Binder design against a putative TnpX site-specific recombinase

The binder covers a patch of this Bacillota protein where an aromatic-rich strand runs beside a helix, with leucine and isoleucine side chains nearby and charged residues at the rim.

Target sequence: MNRQQEKITALYCRIDSGKQNDLDAQYEQIQSLLDYARQHGLPNPHFFCDWGYSGTTADRPAYLRMLQAVTSGHVANLVVAKLDRLIRGNVLDCGRAVKMVLDNNVTLYSIAEGTEEVHQAISLANAIEAAYQERGRM

Starting binder, an 88-residue helical miniprotein: SKEKLKLFNFLFEETVNAFIAIANGNEDMLEEFYEEAEKLKEYFKEVKEIIKIVKKAVKSKDHSEETLEKYFKKALKILKKIYKKIKQ

This is the structural model for those sequences.
């Protein structure tokens, strides 16, 4: 049985604790991710969500499970409503997360940012990481 | 607590994925939901009601976006009640 031949389209969502009582907004974000995947022909959707977590914390269990699936080669596409859903705050950590996704042959889609904005964010993150490594940090 | 928040997060994720499974006819994803939700009843008794809602959605006459939206909104209300208890 070839249960592991098809890669997934990961739909990642993060909902801040202050927004958990806004039922319509929560439903609309989930629907936006699903609609986007359908409209772009992205197969086998699987939803990952960090309910009640800040984007400034790395201790987000769905985020970590999604990254594990990415590094294990099980993900073909990743869709977020906005790039800051992946991580917010530290630009170096954001750049590392985006780079890791792309290095694992995952196509990254952001509903709010166009393709050009995604590429610009990737270029900036790479440049910042390179500068930190040249300064001998870590 | 952080442990209960992680369990809630997994329940929420599994519930959304159950409705994705119904919409796409993905039997394996739906079976995962039933299996994991049964385990989660130990931590949240409201999960029994979420399982009932998912089963009703599976047995509904159609799996249109409108029909599944109605059932999902019912499940989401229960998820919000569980989350509120965790914060207290």
């Amino acid at each position: 049985m070839n249960r592991q031949q098809e890669k997934i389209t990961a739909l990642y969502c993060r909902i801040d604790s202050g927004k958990q009582n806004d039922l319509d907004a929560q439903y609309e974000q989930i629907q936006s991710l699903l609609d986007y995947a359908r409209q772009h022909g992205l197969p086998n959707p699987h939803f990952f969500c960090d309910w009640g977590y800040s984007g400034t914390t790395a201790d987000r269990p769905a985020y970590l499970r999604m990254l594990q699936a990415v590094t294990s080669g099980h993900v073909a596409n990743l869709v977020v409503a906005k790039l800051d859903r992946l991580i917010r705050g530290n630009v170096l950590d954001c750049g590392r997360a985006v780079k890791m996704v792309l290095d694992n042959n995952v196509t990254l889609y952001s509903i709010a940012e166009g393709t050009e904005e995604v590429h610009q964010a990737i270029s900036l993150a790479n440049a910042i990481e390179a500068a930190y490594q040249e300064r001998g940090r870590m | 607590s952080k442990e209960k928040l992680k369990l809630f997060n997994f329940l929420f994720e599994e519930t959304v994925n159950a409705f994705i499974a119904i919409a796409n006819g993905n039997e394996d994803m739906l079976e995962e939901f039933y299996e994991e939700a049964e385990k989660l009843k130990e931590y949240f008794k409201e999960v029994k009601e979420i399982i009932k809602i998912v089963k009703k959605a599976v047995k509904s006459k159609d799996h249109s976006e409108e029909t599944l939206e109605k059932y999902f909104k019912k499940a989401l209300k229960i998820l919000k009640k569980i989350y509120k208890k965790i914060k207290q």

The binder's first helix lies along the target strand around F47 to W51, and its fourth helix faces target L23 and Y27. All structures and binding outcomes here are computer predictions, not measurements. Each round makes several swaps in the template, the best design so far, and is compared with it. Swaps always refer to the binder, and target residues are marked as such.

Round 1. L5V+N17L changes a leucine resting on target Y53 and an asparagine that lies against target F47 and hydrogen-bonds to its backbone. The calculation strongly disfavors the pair, and no reliable binding mode emerges. Leucine has no polar group to meet the strand backbone, a plausible cause, although the shorter residue at 5 may contribute.

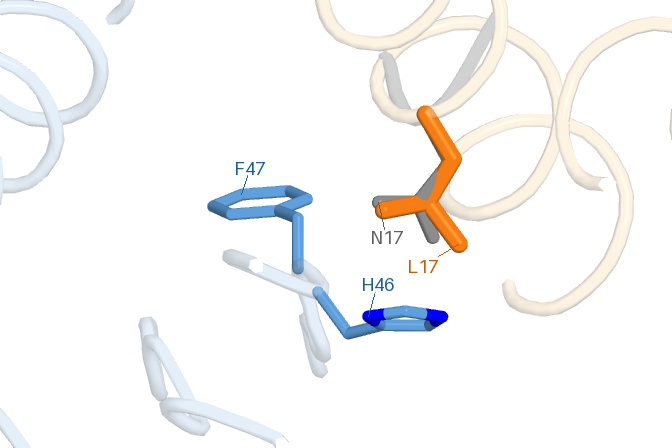
N17L near target H46 and F47, laid onto the earlier pose, with the old side chain gray, the new one orange and target residues blue. Each close-up shows one of several predicted models, with close polar atoms joined by dashes; some don't hold up in repeat predictions, and the text doesn't count them.

Round 2. F12L+Y83N shrinks two aromatics: F12 touches target F47, C49 and W51, and Y83 touches target Q20, W51 and G52. The change is predicted to be neutral, so the template stays. L12 keeps only target W51, while N83 hydrogen-bonds to the backbone of target Q20 and binder E13 to that of target C49. The new polar contacts may offset the lost packing.

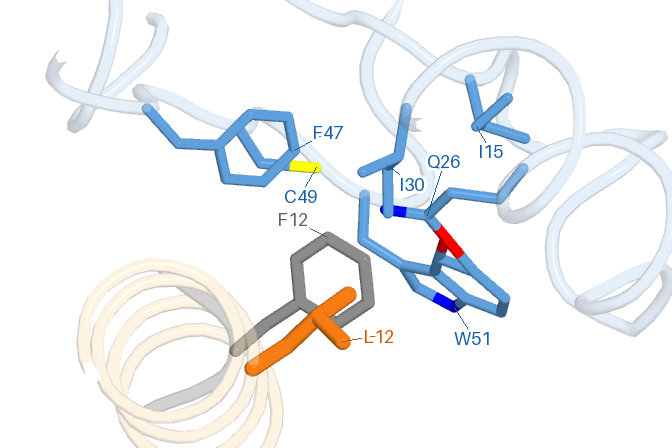
F12L among target I15, Q26, I30, F47, C49 and W51.

Round 3. D28T+K73L replaces an aspartate that grazes target R3 and a lysine salt-bridged to target D24. The calculation shows no real preference, and neither swap is kept. T28 makes no lasting contact, and L73 settles against target Y27. The salt bridge appears replaceable, perhaps because the tyrosine ring offers a nonpolar alternative.

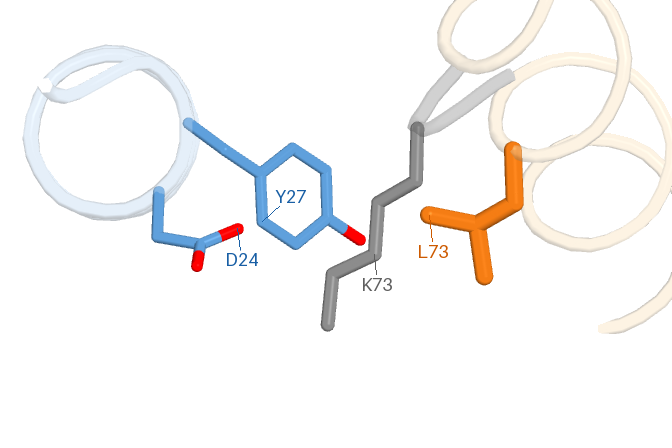
K73L beside target D24 and Y27.

Round 4. E69D+Y83E shortens the glutamate that touches and hydrogen-bonds to target Y27, and removes the tyrosine lying on target Q20, W51 and G52. This pair is predicted to be beneficial and becomes the template. D69 retains the hydrogen bond, and E83 lies against target L23 and W51, presumably through its methylene groups. Binder F12 now reaches target I30, and binder E13 bonds to the backbone of target C49. The first helix may sit better, but similar shifts occur in the neutral rounds, so the contacts do not fully explain the gain.

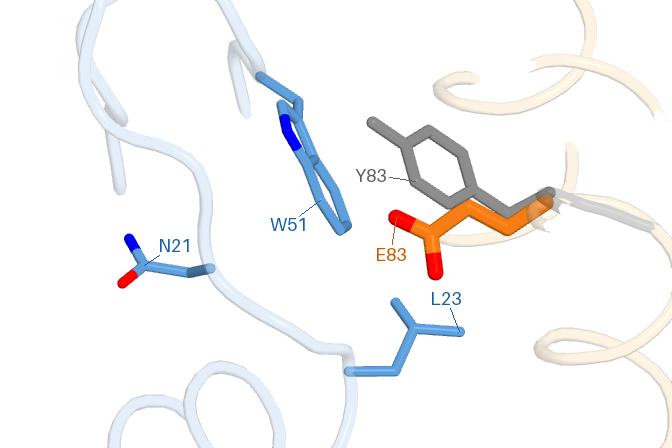
Y83E near target N21, L23 and W51, with the old binder laid onto the new pose.

Round 5. The swaps are N9R+E13K+E32D+L79I. N9 touches target W51 and bonds to its backbone. E13 lies across target F47 and F48, bonds to the backbone of target C49 and pairs with target R65. E32 has no regular partner, and L79 only brushes target L23. The set is predicted to be strongly deleterious, leaving no dependable pose. Placing two positive side chains near target R65, one replacing its acidic partner, is a likely problem.

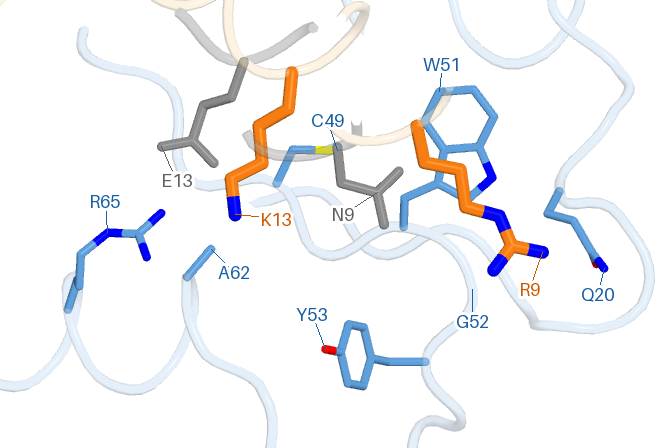
E13K and N9R with target C49, W51, Y53, A62 and R65.

Round 6. F8L+E42P alters a phenylalanine on target L23 and W51 and a glutamate away from the interface. The predicted effect is neutral, and the template is unchanged. L8 still touches target W51, while P42 stays out of contact. Position 8 apparently does not need a ring to cover the tryptophan.

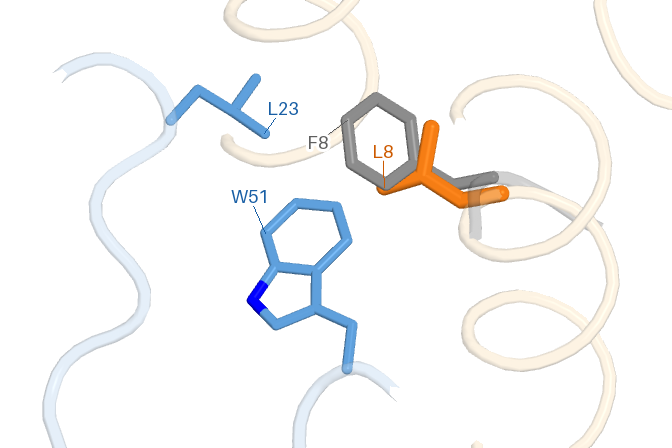
F8L beside target L23 and W51.

Round 7. E13Q+I20P removes the charge that pairs with target R65 and the isoleucine resting on target L34 and P45. Together they are strongly disfavored by the calculation. Q13 keeps only target F48, losing both salt bridge and backbone hydrogen bond, and P20 shifts to target F47. Proline may also distort the first helix, so either swap could be responsible.

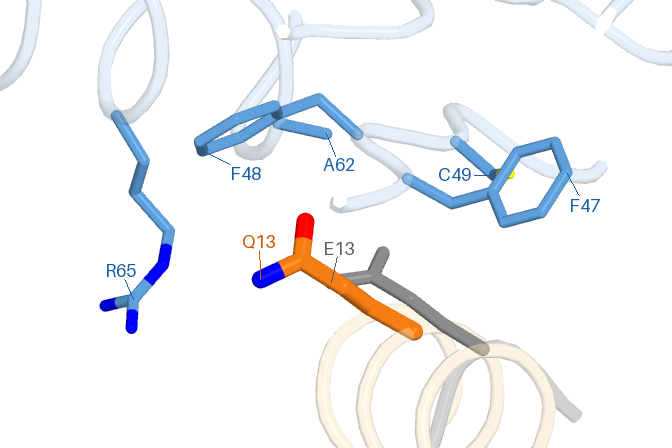
E13Q with target F47, F48, C49, A62 and R65.

Round 8. In N17F+E65R+F72Y+K73I, the original N17 touches target H46 and F47 and bonds to the latter's backbone. Binder E65 sits near target D35 and pairs with target R38, while F72 and K73 lean on target Y27. The combination is predicted to be highly deleterious, and the complex has no trustworthy geometry. As in round 1, a hydrophobic residue at 17 cannot make the side-chain hydrogen bond, though the other swaps cloud the inference.

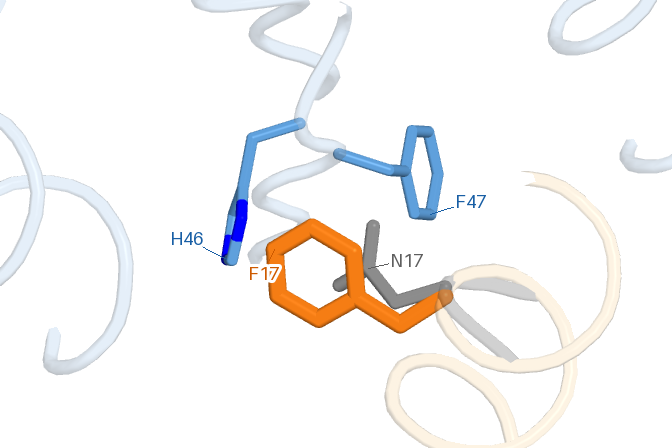
N17F near target H46 and F47, laid onto the earlier pose.

Round 9. K6E+I20D+L79F+K87L changes I20, on target L34 and P45, and K87, hydrogen-bonded to target Q20. K6 and L79 merely skim target Y53 and L23, respectively. The calculation heavily disfavors this variant and gives it no clear placement. Aspartate at 20 would press a charge against a nonpolar patch, which may be the main cost.

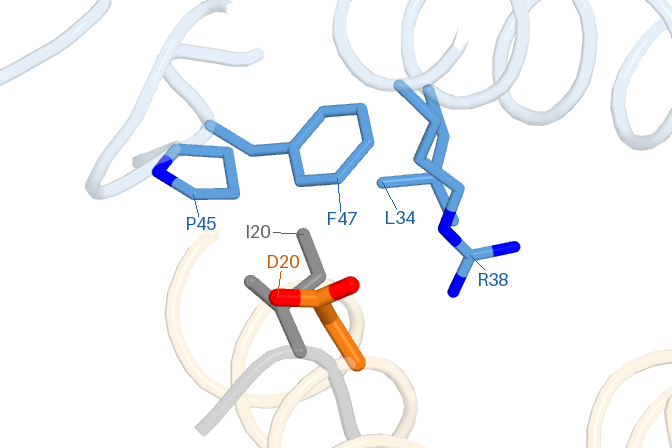
I20D with target L34, R38, P45 and F47.

Round 10. L7K+F8L+E65P+K87E combines a swap outside the interface, at L7, with changes to F8 on target L23 and W51, E65 near target D35 and R38, and K87 on target Q20. Predicted binding is essentially unchanged, so the template stands. L8 again holds target W51, and the other new residues have no persistent contacts. The polar interactions at binder positions 65 and 87 seem dispensable.

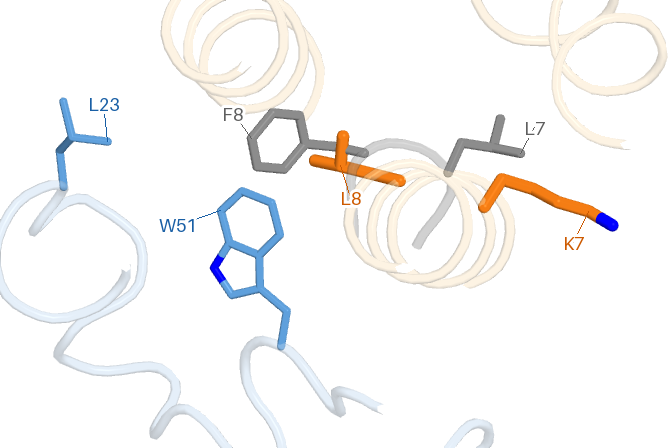
F8L and L7K near target L23 and W51.

Round 11. E13W+M29I+D69F+K87G replaces the glutamate bound to target C49 and R65, the methionine on target H46, and the hydrogen-bond partners of target Y27 and Q20. The result is strongly disfavored by the calculation. W13 packs against target C13, I30, F47 and C49, while binder F12 loses target F47. I29 and F69 stay on target H46 and Y27, and G87 loses contact. Added hydrophobic bulk apparently fails to repay the lost polar bonds.

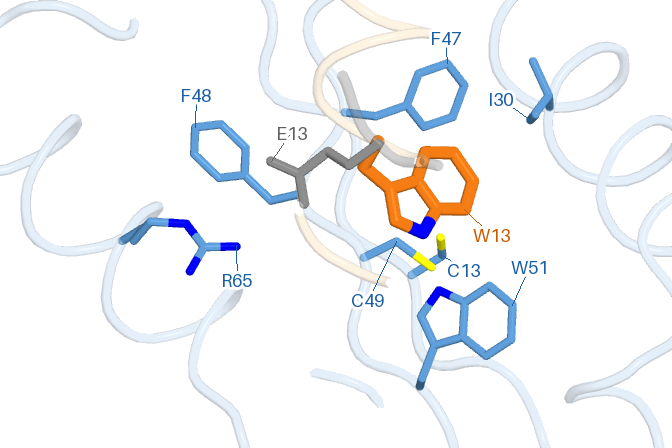
E13W among target C13, I30, F47, F48, C49, W51 and R65.

Round 12. K6L+N9T+E14I+E65P changes K6, which skims target Y53, and N9, bonded to the backbone of target W51. E14 has no stable partner, and E65 lies near target D35 and R38. The calculation favors this set, which becomes the template. L6 reaches target P61, and T9 fits against target C49, D50 and W51 without the old hydrogen bond. Binder L5 gains target W51 and binder F12 gains target I15, while I14 and P65 remain free. Closer packing along the first helix is a reasonable explanation, though no swap is isolated and E65P also appears in neutral round 10.

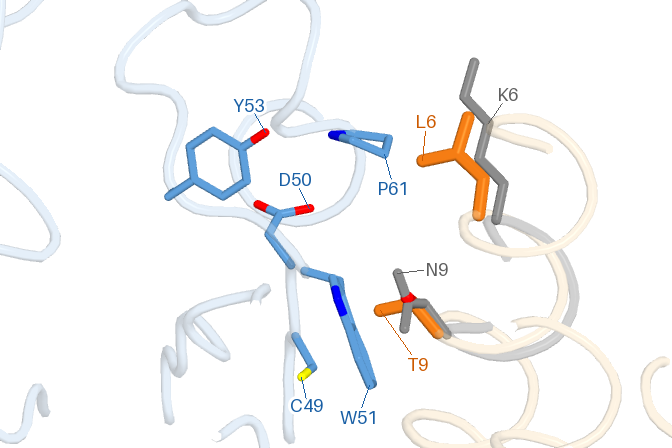
N9T and K6L with target C49, D50, W51, Y53 and P61.

Round 13. F8I+V16F alters the ring on target W51 and the valine between target I30 and F47. These swaps are predicted to be strongly deleterious. I8 hardly reaches target W51. F16 adds target L34, but binder I20 loses that contact and binder F12 loses target I15 and C49. The larger residue probably crowds its neighbors, and branched isoleucine may cover the tryptophan less well than leucine.

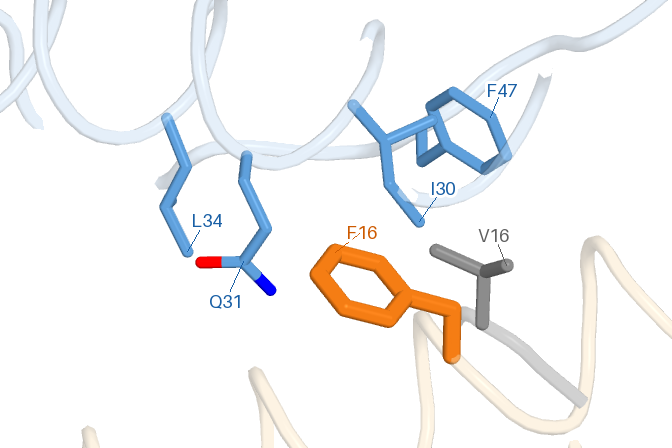
V16F with target I30, Q31, L34 and F47.

Round 14. F8Y+F10A+E13A+E83F changes F8 and E83, both on target W51, and F10 and E13, which respectively lean on and pair with target R65. The calculation strongly disfavors the variant, which has no convincing pose. The two alanines would strip target R65 of both partners and remove the bond to the target C49 backbone, a likely cause.

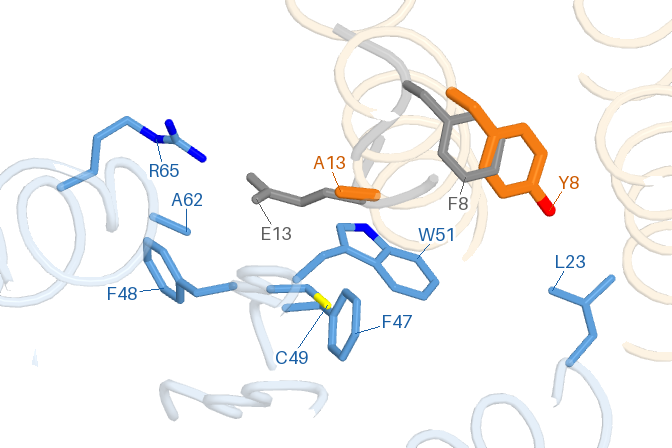
E13A and F8Y with target L23, F47, F48, C49, W51 and R65.

Round 15. F10Y+E13D+N26H+K73N again changes both partners of target R65, along with binder N26, which grazes target N44 and H46, and K73 on target Y27. A large deleterious effect is predicted, with no reliable arrangement of the chains. Aspartate keeps the charge at 13 but may be too short to reach both arginine and strand. The accompanying swaps leave this uncertain.

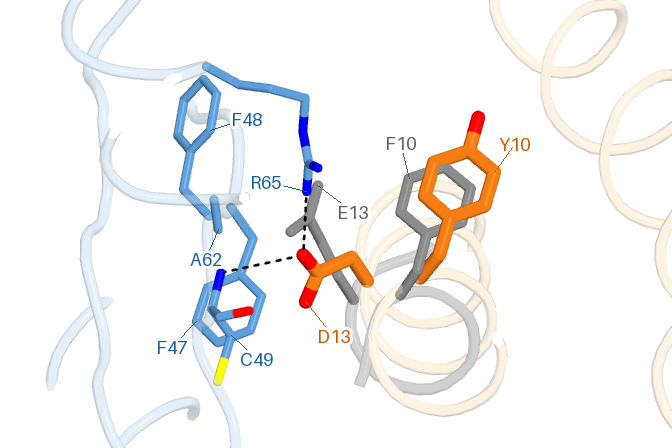
E13D and F10Y with target F47, F48, C49, A62 and R65.

Round 16. V16L+N24Q+L76M+K80R makes conservative changes to V16 on target I30 and F47, binder N24 near target P45, and L76 and K80 on target L23. K80 also pairs with target D24. The set is strongly disfavored by the calculation. L16 extends to target C49, Q24 touches target P45, and M76 and R80 keep target L23, but the salt bridge disappears. Binder T9, F12 and D69 lose their packing on target C49, packing on target F47 and hydrogen bond to target Y27, respectively. As in round 13, extra bulk at 16 may displace the helix.

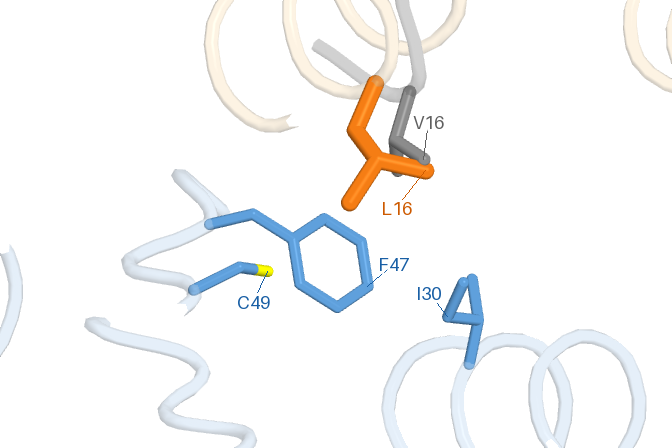
V16L with target I30, F47 and C49.

The best design is the round 12 template, carrying K6L+N9T+E14I+E65P+E69D+Y83E. Its predicted binding is far better than the starting design's, and its interface is modelled with confidence.

Final binder: SKEKLLLFTFLFEITVNAFIAIANGNEDMLEEFYEEAEKLKEYFKEVKEIIKIVKKAVKSKDHSPETLDKYFKKALKILKKIEKKIKQ

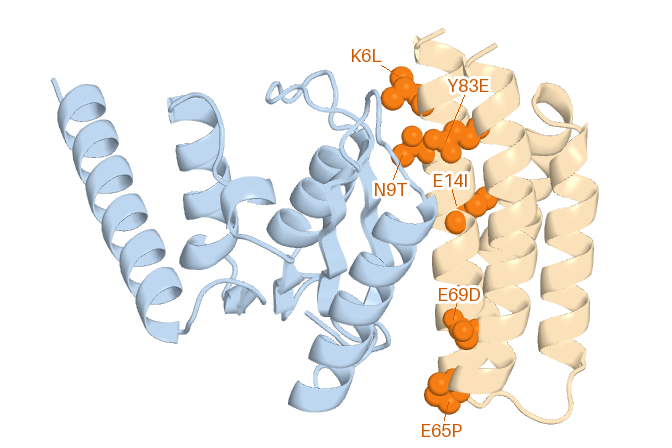
The final complex, with the target pale blue, the binder pale orange and side chains that differ from the start as orange spheres.

The predictions favor a first helix that combines close packing with polar bonds to the target's strand backbone. They point to glutamate at binder position 13, reaching target C49 and R65, and asparagine at 17, bonding to target F47. Position 16 suits a small valine, and 20 a hydrophobic isoleucine against target L34 and P45. Every variant altering one of these four positions is strongly disfavored, though always in company with other swaps.

Elsewhere, the favored design has leucine at 6 on target P61, compact threonine at 9 on the strand and phenylalanine at 10 on target R65. Positions 8 and 12 carry phenylalanine but appear to tolerate leucine. On the fourth helix, D69, F72 and K73 surround target Y27, L76 and K80 cover target L23, and E83 meets target W51. The calculations argue against positive charge near target R65, extra bulk at 16, proline or aspartate at 20, and trading the polar bonds at 13 and 17 for hydrophobic contact.